Designing an antibody Fv against a YdhG-like domain

The target is a YdhG-like domain-containing protein from Actinomycetes, and the sequence used here may be a single domain of it.

Target sequence: MGDVDKILEKGGALTRQVHELLLELFPDAVLTADDENIGYGTTTGYKGLKFTVAPFSGYVRLGIAGGAALDDPANLMQGTGKVHRHLKVRSAGQLADPALRDLLAAALE

The binder is an antibody Fv, starting from these sequences: VH: QVQLVQSGAEVKKPGASVKVSCKASGYTFTNYAMHWVRQAPGQGLEWMGYINPEDGETNYHQNFKDRVTMTRDTSISTAYMELSRLRSDDTAVYYCARNRSAFSPLGPLDPWGQGTTVTVSS VL: DIVMSQSPSSLSASVGDRVTITCKSSQSVFNEDWGQNSLAWYQQKPGKSPKLLIYWGDSLESGVPDRFSGSGSGTDFTLTISSLQPEDFATYYCQQGKTPLTFGQGTKLEIK

Predicted structure:
């Protein structure tokens, strides 16, 4: 069983829905996993990283590499870092928000 | 069961070199930076550097960069640290330790190998 | 290099006591790339390798008893053992995770 599959099992349906959205937007993603996160990037590991997904109780943390530099007109992102940002996905309804999809697409440019 | 198993104790004379191995199991070796940290008898912990096993890139502490070489063999999931021109104050336990995160080469370290005692004496 | 200063260097305490160990860095250990304090706490028993207790300043590693906790931010961090147990005899180290990685000098905890 792959390390990505372990995180998806731990996270349940919401984590799988976030994963599937990211693969829809980033079909050529190279996947890496550690004990907490699935990473989505142009290469394995931290080089070329674009997104991370980590399940938590009550939400999925969706990390956005370089997110501090992105326009965020809907104020979706959180975080204290100078370079990266994240957002908390608490329901499938948030994944239907076109502002979220636009933000994720911008991160891939 | 993520595990790092190091080679056995070494006794060396000043001026010699030592090469310590660290075999990883239970995880994807190439996804995590491998660090080397030493501890002289009765002393604290001293970071020596890391290697990225995917591409072999290294980052050495300035104090060791002239004498240390870190390598790996991805076919056997093994990292190596070689320290040359040994002197008596290189007597220490040498640890390999994996970066806890796959998404940075730096940060907390987990797990640690059991340590390799290197004794340098005339 | 970021200098990590631990206090105290050693202490004695009784089983059941609340113990605090502090770690002060010469510069902020906030990792701006990930938005987290890059600070870890380790326990080391004689003849053994260090064991990770706390990562990112305040996150408890899996399998570590919840009597251990971390707090602080920026330059000032604290490891707390809420009710000291006999197996907690050890030396404790803080570590910052920016390059180059540096460790505190250690705090030796002895039980009376």
């Amino acid at each position: 069983m792959g390390d990505v599959d372990k995180i998806l099992e731990k996270g349940g349906a919401l984590t799988r829905q976030v994963h599937e959205l990211l693969l829809e937007l980033f079909p050529d993603a190279v996947l890496t996993a550690d004990d907490e996160n699935i990473g989505y990037g142009t290469t394995t590991g931290y080089k070329g990283l674009k997104f991370t997904v980590a399940p938590f109780s009550g939400y999925v943390r969706l990390g956005i590499a370089g997110g501090a530099a992105l326009d965020d007109p809907a104020n979706l992102m959180q975080g204290t870092g100078k370079v990266h940002r994240h957002l908390k996905v608490r329901s499938a309804g948030q994944l239907a928000d076109p502002a979220l999809r636009d933000l994720l697409a911008a991160a891939l440019e | 069961q993520v595990q790092l198993v190091q080679s056995g104790a070494e006794v060396k004379k000043p001026g010699a070199s030592v090469k310590v191995s660290c075999k990883a199991s239970g995880y994807t070796f190439t996804n995590y930076a491998m660090h080397w940290v030493r501890q002289a008898p009765g002393q604290g912990l001293e970071w020596m550097g890391y290697i990225n096993p995917e591409d072999g890139e290294t980052n050495y502490h300035q104090n060791f960069k002239d004498r240390v070489t870190m390598t790996r063999d991805t076919s056997i999931s093994t990292a190596y640290m070689e320290l040359s021109r040994l002197r008596s104050d290189d007597t220490a336990v040498y640890y390999c330790a994996r970066n806890r995160s796959a998404f940075s080469p730096l940060g907390p370290l987990d797990p640690w190998g059991q340590g390799t005692t290197v004794t340098v004496s005339s | 290099d970021i200098v990590m200063s631990q206090s105290p260097s050693s202490l004695s305490a009784s089983v059941g006591d609340r113990v605090t160990i502090t770690c002060k860095s010469s510069q902020s250990v906030f990792n701006e790339d990930w938005g987290q304090n890059s600070l870890a706490w380790y326990q080391q028993k004689p003849g053994k390798s260090p064991k990770l207790l706390i990562y990112w300043g305040d996150s408890l590693e899996s399998g570590v008893p919840d009597r251990f906790s971390g707090s602080g931010s920026g330059t000032d961090f604290t490891l707390t053992i809420s009710s000291l147990q006999p197996e907690d005899f050890a030396t404790y180290y803080c570590q910052q995770g920016k390059t180059p990685l540096t460790f505190g000098q250690g705090t030796k905890l002895e039980i009376k």

The site combines strands and loops. On the target it covers L31 to G39, including the acidic run D34, D35 and E36, a loop bearing Y46, K47 and L49, the strand residues T52 and R61, and the stretch from T80 to H84. Numbering is sequential along each chain and follows no antibody scheme. All structures and effects on binding described here come from computation rather than experiment.

In the starting design, VH F103 lies among target T32, A33, D34, N37, G39 and L49. VH R100 forms a salt bridge with target E36, while VH D55 and E57 both pair with target K47. VH N52 and P105 meet target Y46, and VL D33 and W34 rest against target H84. Each mutant is made from, and compared with, the best design so far, called the baseline.

VH F103R is expected to reduce affinity sharply. The phenyl ring sits in a patch spanning target T32 to L49, and with arginine the Fv has no reliable modelled placement. A flexible, charged side chain is probably a poor substitute for that aromatic packing.

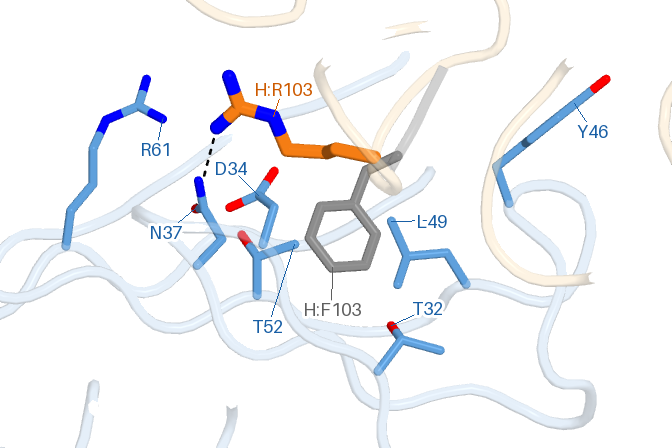
VH F103R is shown near target D34, N37, Y46 and L49, with the old side chain gray, the new one orange and target residues blue. In every panel, a dashed line is a polar contact in that particular model; the text follows the consensus of the predictions, so the two can differ.

With VH E54L, predicted affinity is essentially unchanged. Glutamate and leucine both only graze target T44. Elsewhere, VL E32 gains a salt bridge to target K82 and VL D33 a backbone hydrogen bond to target H84, but these bring no clear benefit, and the baseline stays.

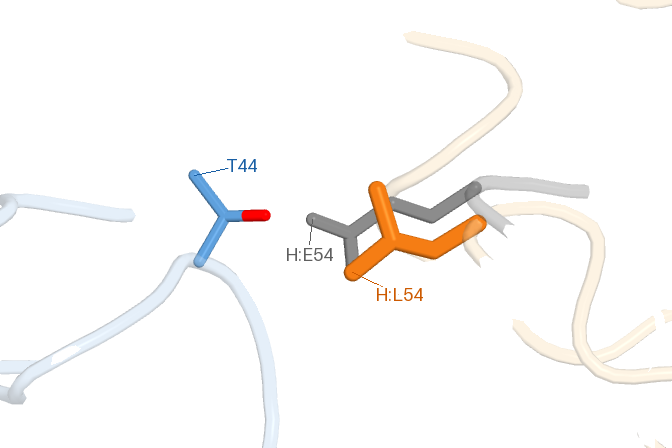
VH E54L is shown beside target T44.

The mutant VH N31E + A33N + E54L is expected to enhance affinity and becomes the baseline. VH A33 has no steady contact, whereas asparagine lies against target Y46 and hydrogen bonds to it. VH E31 keeps the contact with target T32, and VH L54 remains peripheral. VH F103 also gains contact with target G45, and VL D33 with target V83. The new amide partner for the tyrosine is a plausible cause, although no mutant isolates it.

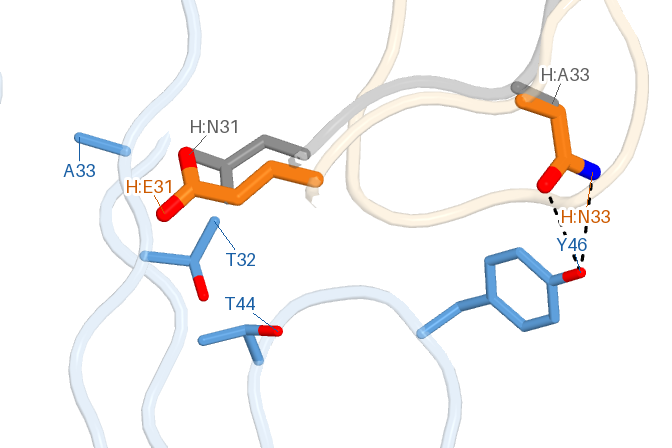
VH N31E + A33N is shown with target T32, A33, T44 and Y46.

For VH Y32K together with VL E32Q + Q36E + Y55H, predicted affinity falls. VH Y32 hydrogen bonds to the backbone of target A33 and leans on D34, VL Y55 hydrogen bonds to target E36, and VL E32 makes a backbone bond with target G81. Their replacements hardly reach these partners. The new VL E36 forms a salt bridge with target R61, which apparently does not repay the losses.

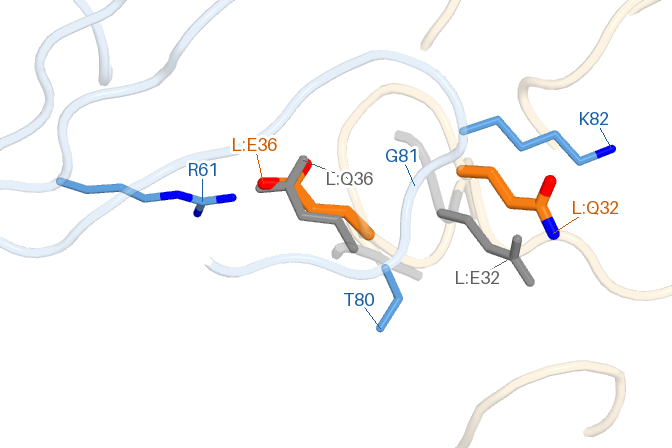
VL E32Q + Q36E is shown with target R61, T80, G81 and K82.

Predicted affinity falls steeply with VH P108Q, and the baseline keeps its proline. This CDR-H3 residue has no steady target contact, yet the mutant lacks a dependable binding geometry. Contacts do not explain the result, though an effect on loop shape is possible.

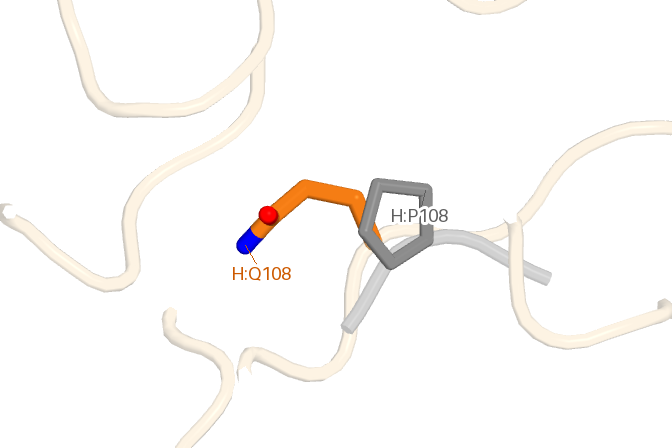
VH P108Q is shown with no target residue close enough to draw.

VH D55R + A102N + S104W is expected to reduce affinity greatly. In the baseline, VH D55 pairs with target K47, VH A102 uses its backbone to hydrogen bond with target D34 and Y46, and VH S104 skims that tyrosine. The mutant cannot be placed with confidence. Repulsion from the lysine and crowding on either side of VH F103 are both plausible, but cannot be separated.

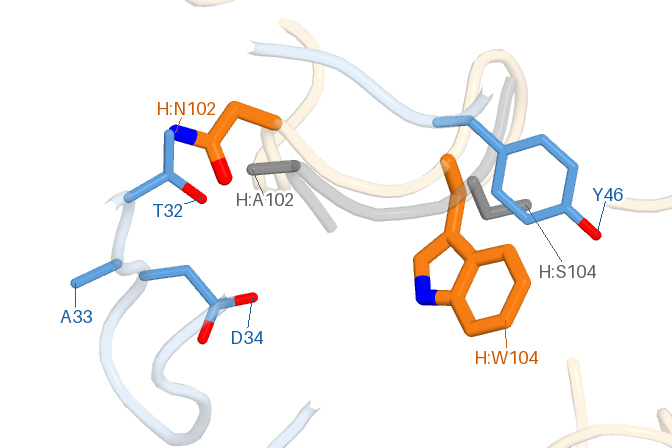
VH A102N + S104W is shown with target T32, A33, D34 and Y46.

Combining VH Y32M + A102K with VL F30Y + D33G makes predicted affinity fall far below the baseline. VH Y32 and A102 both sit against target D34, VL D33 holds target K82 to H84, and VL F30 only brushes target T80. No trustworthy complex emerges, perhaps because two parts of the interface are disturbed at once.

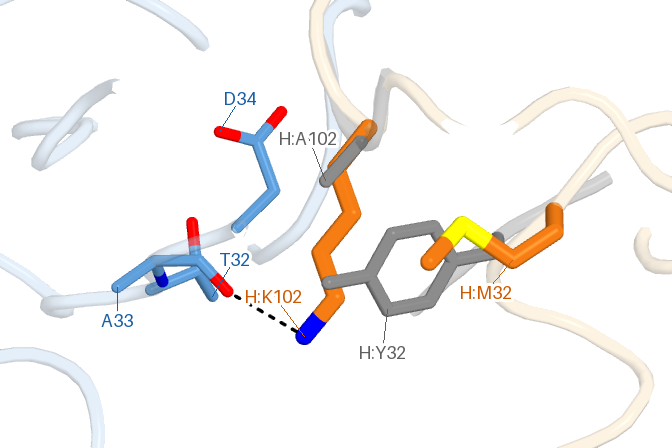
VH Y32M + A102K is shown with target T32, A33 and D34.

VL P100S, in CDR-L3, brings a large fall in predicted affinity. Neither residue touches the target steadily, but packing is lost between VH N33 and target Y46, VH A102 and target D34, and VH F103 and target I38. This suggests an indirect shift in how VH sits in this baseline.

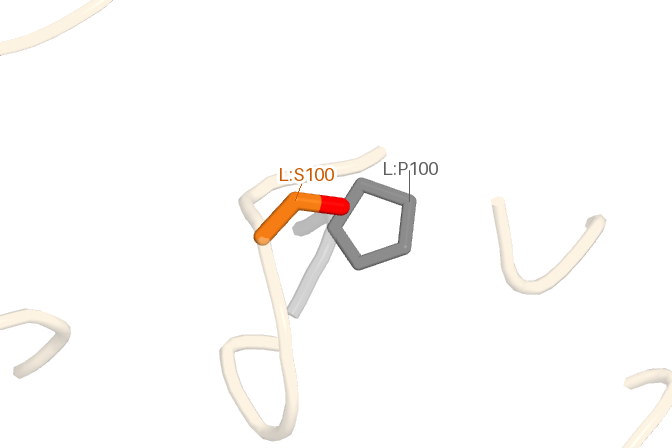
VL P100S is shown with no target residue in drawing range.

With VH D55R + F103E and VL D33L, predicted affinity falls sharply. The edits reverse a charge facing target K47, replace the central ring with an acid near target D34, and remove the carboxylate beside the backbone of target K82 and V83. Any of these could explain why the modelled placement becomes uncertain.

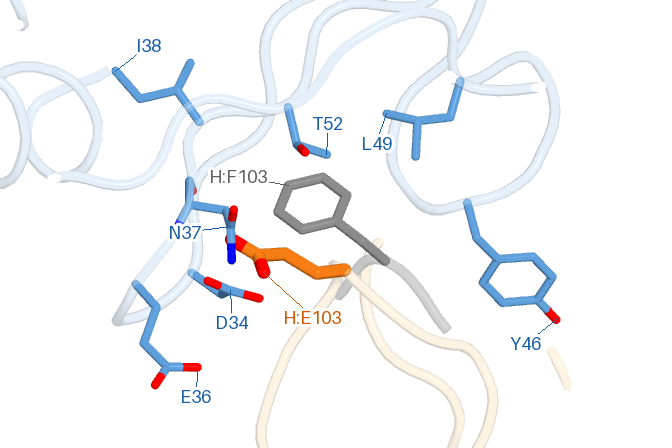
VH F103E is laid onto the earlier design's pose, near target D34, E36, N37, I38 and L49.

The single edit VH R100N is expected to reduce affinity severely. Arginine forms a salt bridge with target E36, and the mutant has no convincing bound arrangement. Asparagine is shorter and neutral, so it probably lacks both the reach and the charge for this acidic loop.

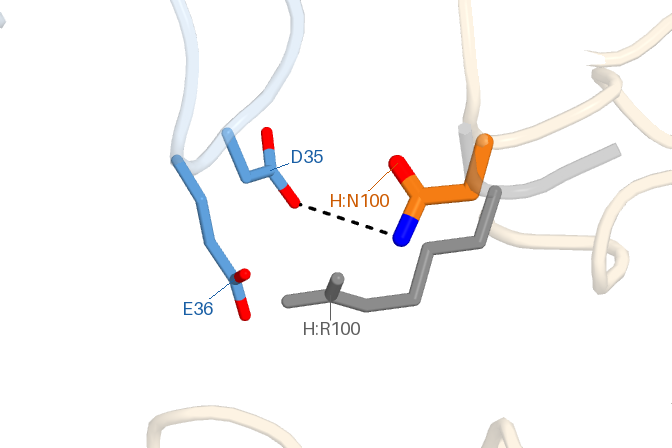
VH R100N is shown with target D35 and E36.

Under VL D33K, predicted affinity falls a long way. Aspartate hydrogen bonds to the backbone of target K82 and V83. Lysine still lies against target V83 and H84, and makes a backbone bond to the latter, but the original bonds vanish and VH F103 loses target I38. A carboxylate can accept hydrogen bonds from backbone amides and a lysine side chain cannot, which likely matters here.

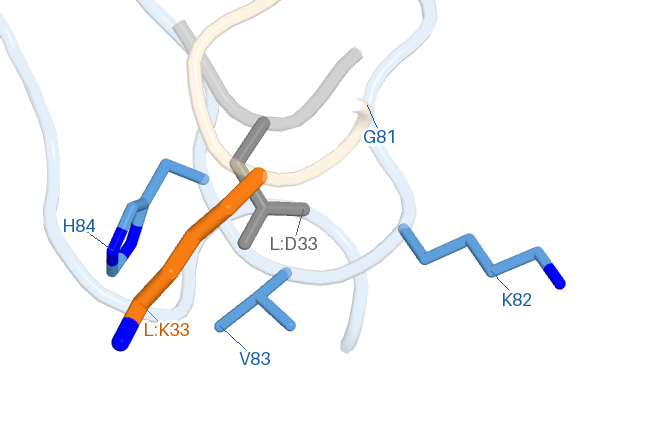
VL D33K is shown with target G81, K82, V83 and H84.

VH E57D leaves predicted affinity about level, and the baseline stays. The shorter acid keeps the salt bridge to target K47, so either length seems to serve.

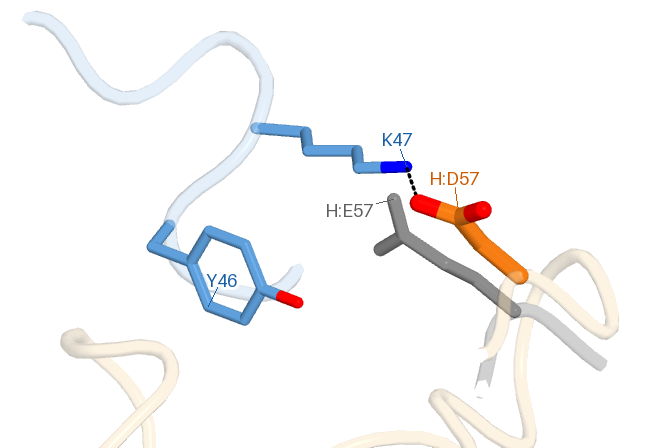
VH E57D is shown with target Y46 and K47.

When VH E57D is joined by VL N31D + E61Q + P100S, predicted affinity rises, and all four edits enter the baseline. VL E61 lies near target D35, and glutamine removes that meeting of like charges. VH D57 keeps its salt bridge to target K47, and VH D55 gains packing against the same lysine. VL positions 31 and 100 have no steady contact before or after. Relief of repulsion is a reasonable explanation, but it is not isolated. Notice that VL P100S, so costly alone, is tolerated in this company.

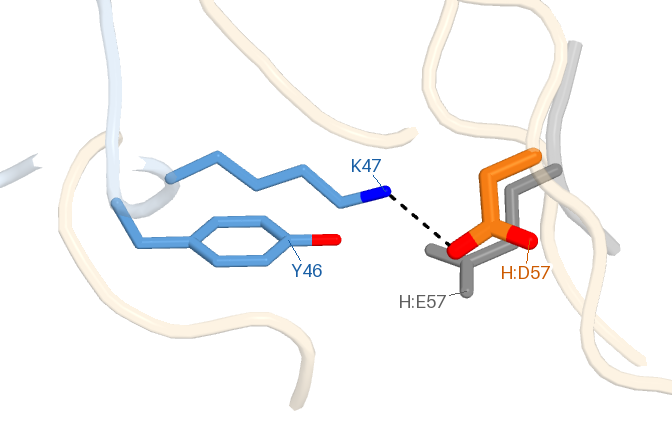
VH E57D, one edit of this mutant, is shown with target Y46 and K47.

VL L101I is expected to make little difference to affinity and is not kept. The two side chains are similarly hydrophobic, and neither has a lasting contact with the target.

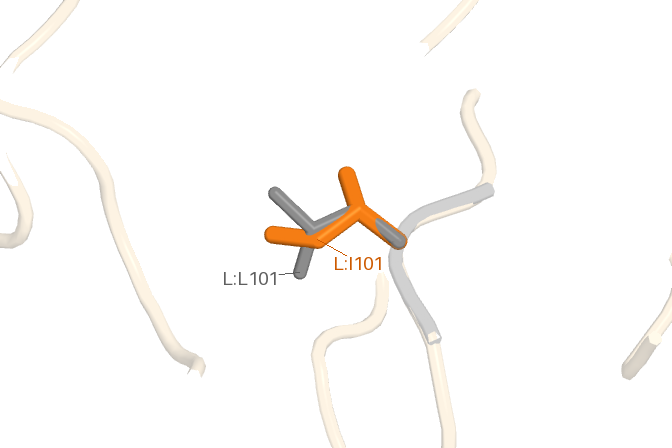
VL L101I is shown with no target residue near enough to include.

Made on the current baseline, VH P108Q is expected to enhance affinity, and it is carried forward. Neither residue contacts the target steadily, and packing is actually lost between VH D55 and target K47 and between VL W34 and target G63, so contacts do not account for the gain. The same edit is strongly unfavorable on the earlier baseline, which suggests that its effect depends on the four edits adopted since.

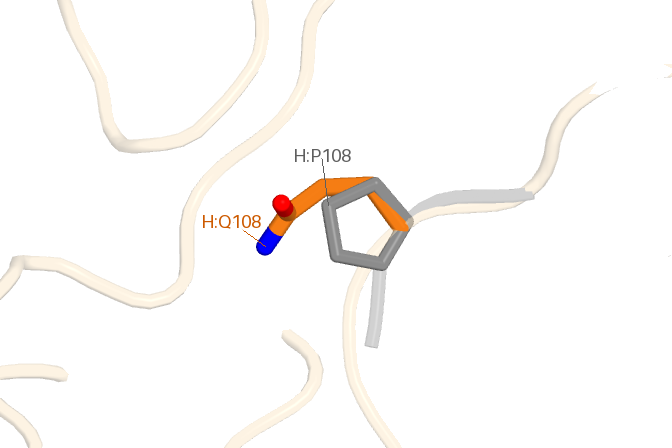
VH P108Q is shown without target residues, none being close enough to draw.

With VL D33E, predicted affinity falls. Aspartate nestles against target G81, V83 and H84 and hydrogen bonds to the backbone from K82 to H84. Glutamate retains only packing with the histidine. Elsewhere, VL W34 gains target L49 and VH E31 loses target T44. Since the charge is unchanged, the extra methylene probably puts the carboxylate out of position.

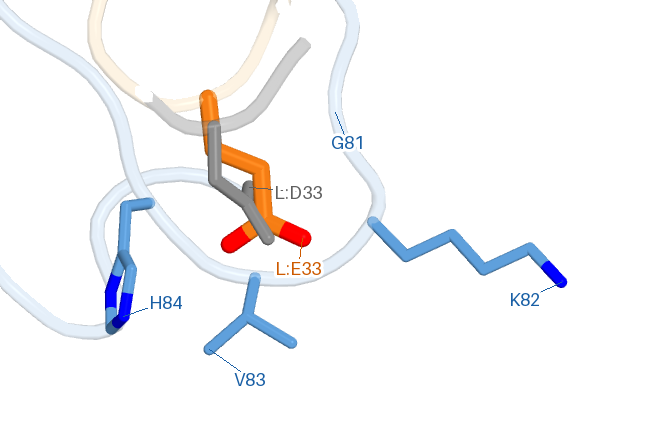
VL D33E is shown with target G81, K82, V83 and H84.

The best design overall carries VH N31E + A33N + E54L + E57D + P108Q and VL N31D + E61Q + P100S. Its predicted affinity is far above that of the start, and its interface is modelled with confidence.

Final sequences: VH: QVQLVQSGAEVKKPGASVKVSCKASGYTFTEYNMHWVRQAPGQGLEWMGYINPLDGDTNYHQNFKDRVTMTRDTSISTAYMELSRLRSDDTAVYYCARNRSAFSPLGQLDPWGQGTTVTVSS VL: DIVMSQSPSSLSASVGDRVTITCKSSQSVFDEDWGQNSLAWYQQKPGKSPKLLIYWGDSLQSGVPDRFSGSGSGTDFTLTISSLQPEDFATYYCQQGKTSLTFGQGTKLEIK

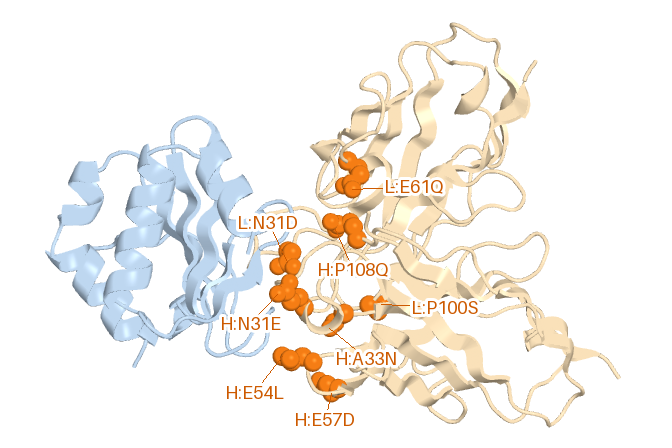
The whole final complex is shown with the target pale blue, the binder pale orange and side chains that differ from the start as orange spheres.

For this target, the predictions favor an aromatic ring at VH 103, flanked by small residues, against the patch around target N37, G39 and L49. They favor complementary charges, with arginine at VH 100 for target D35 and E36, and acids at VH 55 and 57 for target K47. The favored design also offers asparagines at VH 33 and 52 to target Y46, keeps tyrosines at VH 32 and VL 55 beside the acidic loop, and has a neutral residue at VL 61. Along target G81 to H84, the preference is for a short aspartate at VL 33, with VL W34 alongside.

The predictions argue against a charged residue at VH 103, loss of the arginine at VH 100, and lysine or glutamate at VL 33. Less certainly, because the edits come in groups, they disfavor a positive charge at VH 55 and bulk at VH 102 or 104. The prolines at VH 108 and VL 100 follow no fixed rule, so replacing either needs to be judged afresh in each sequence background.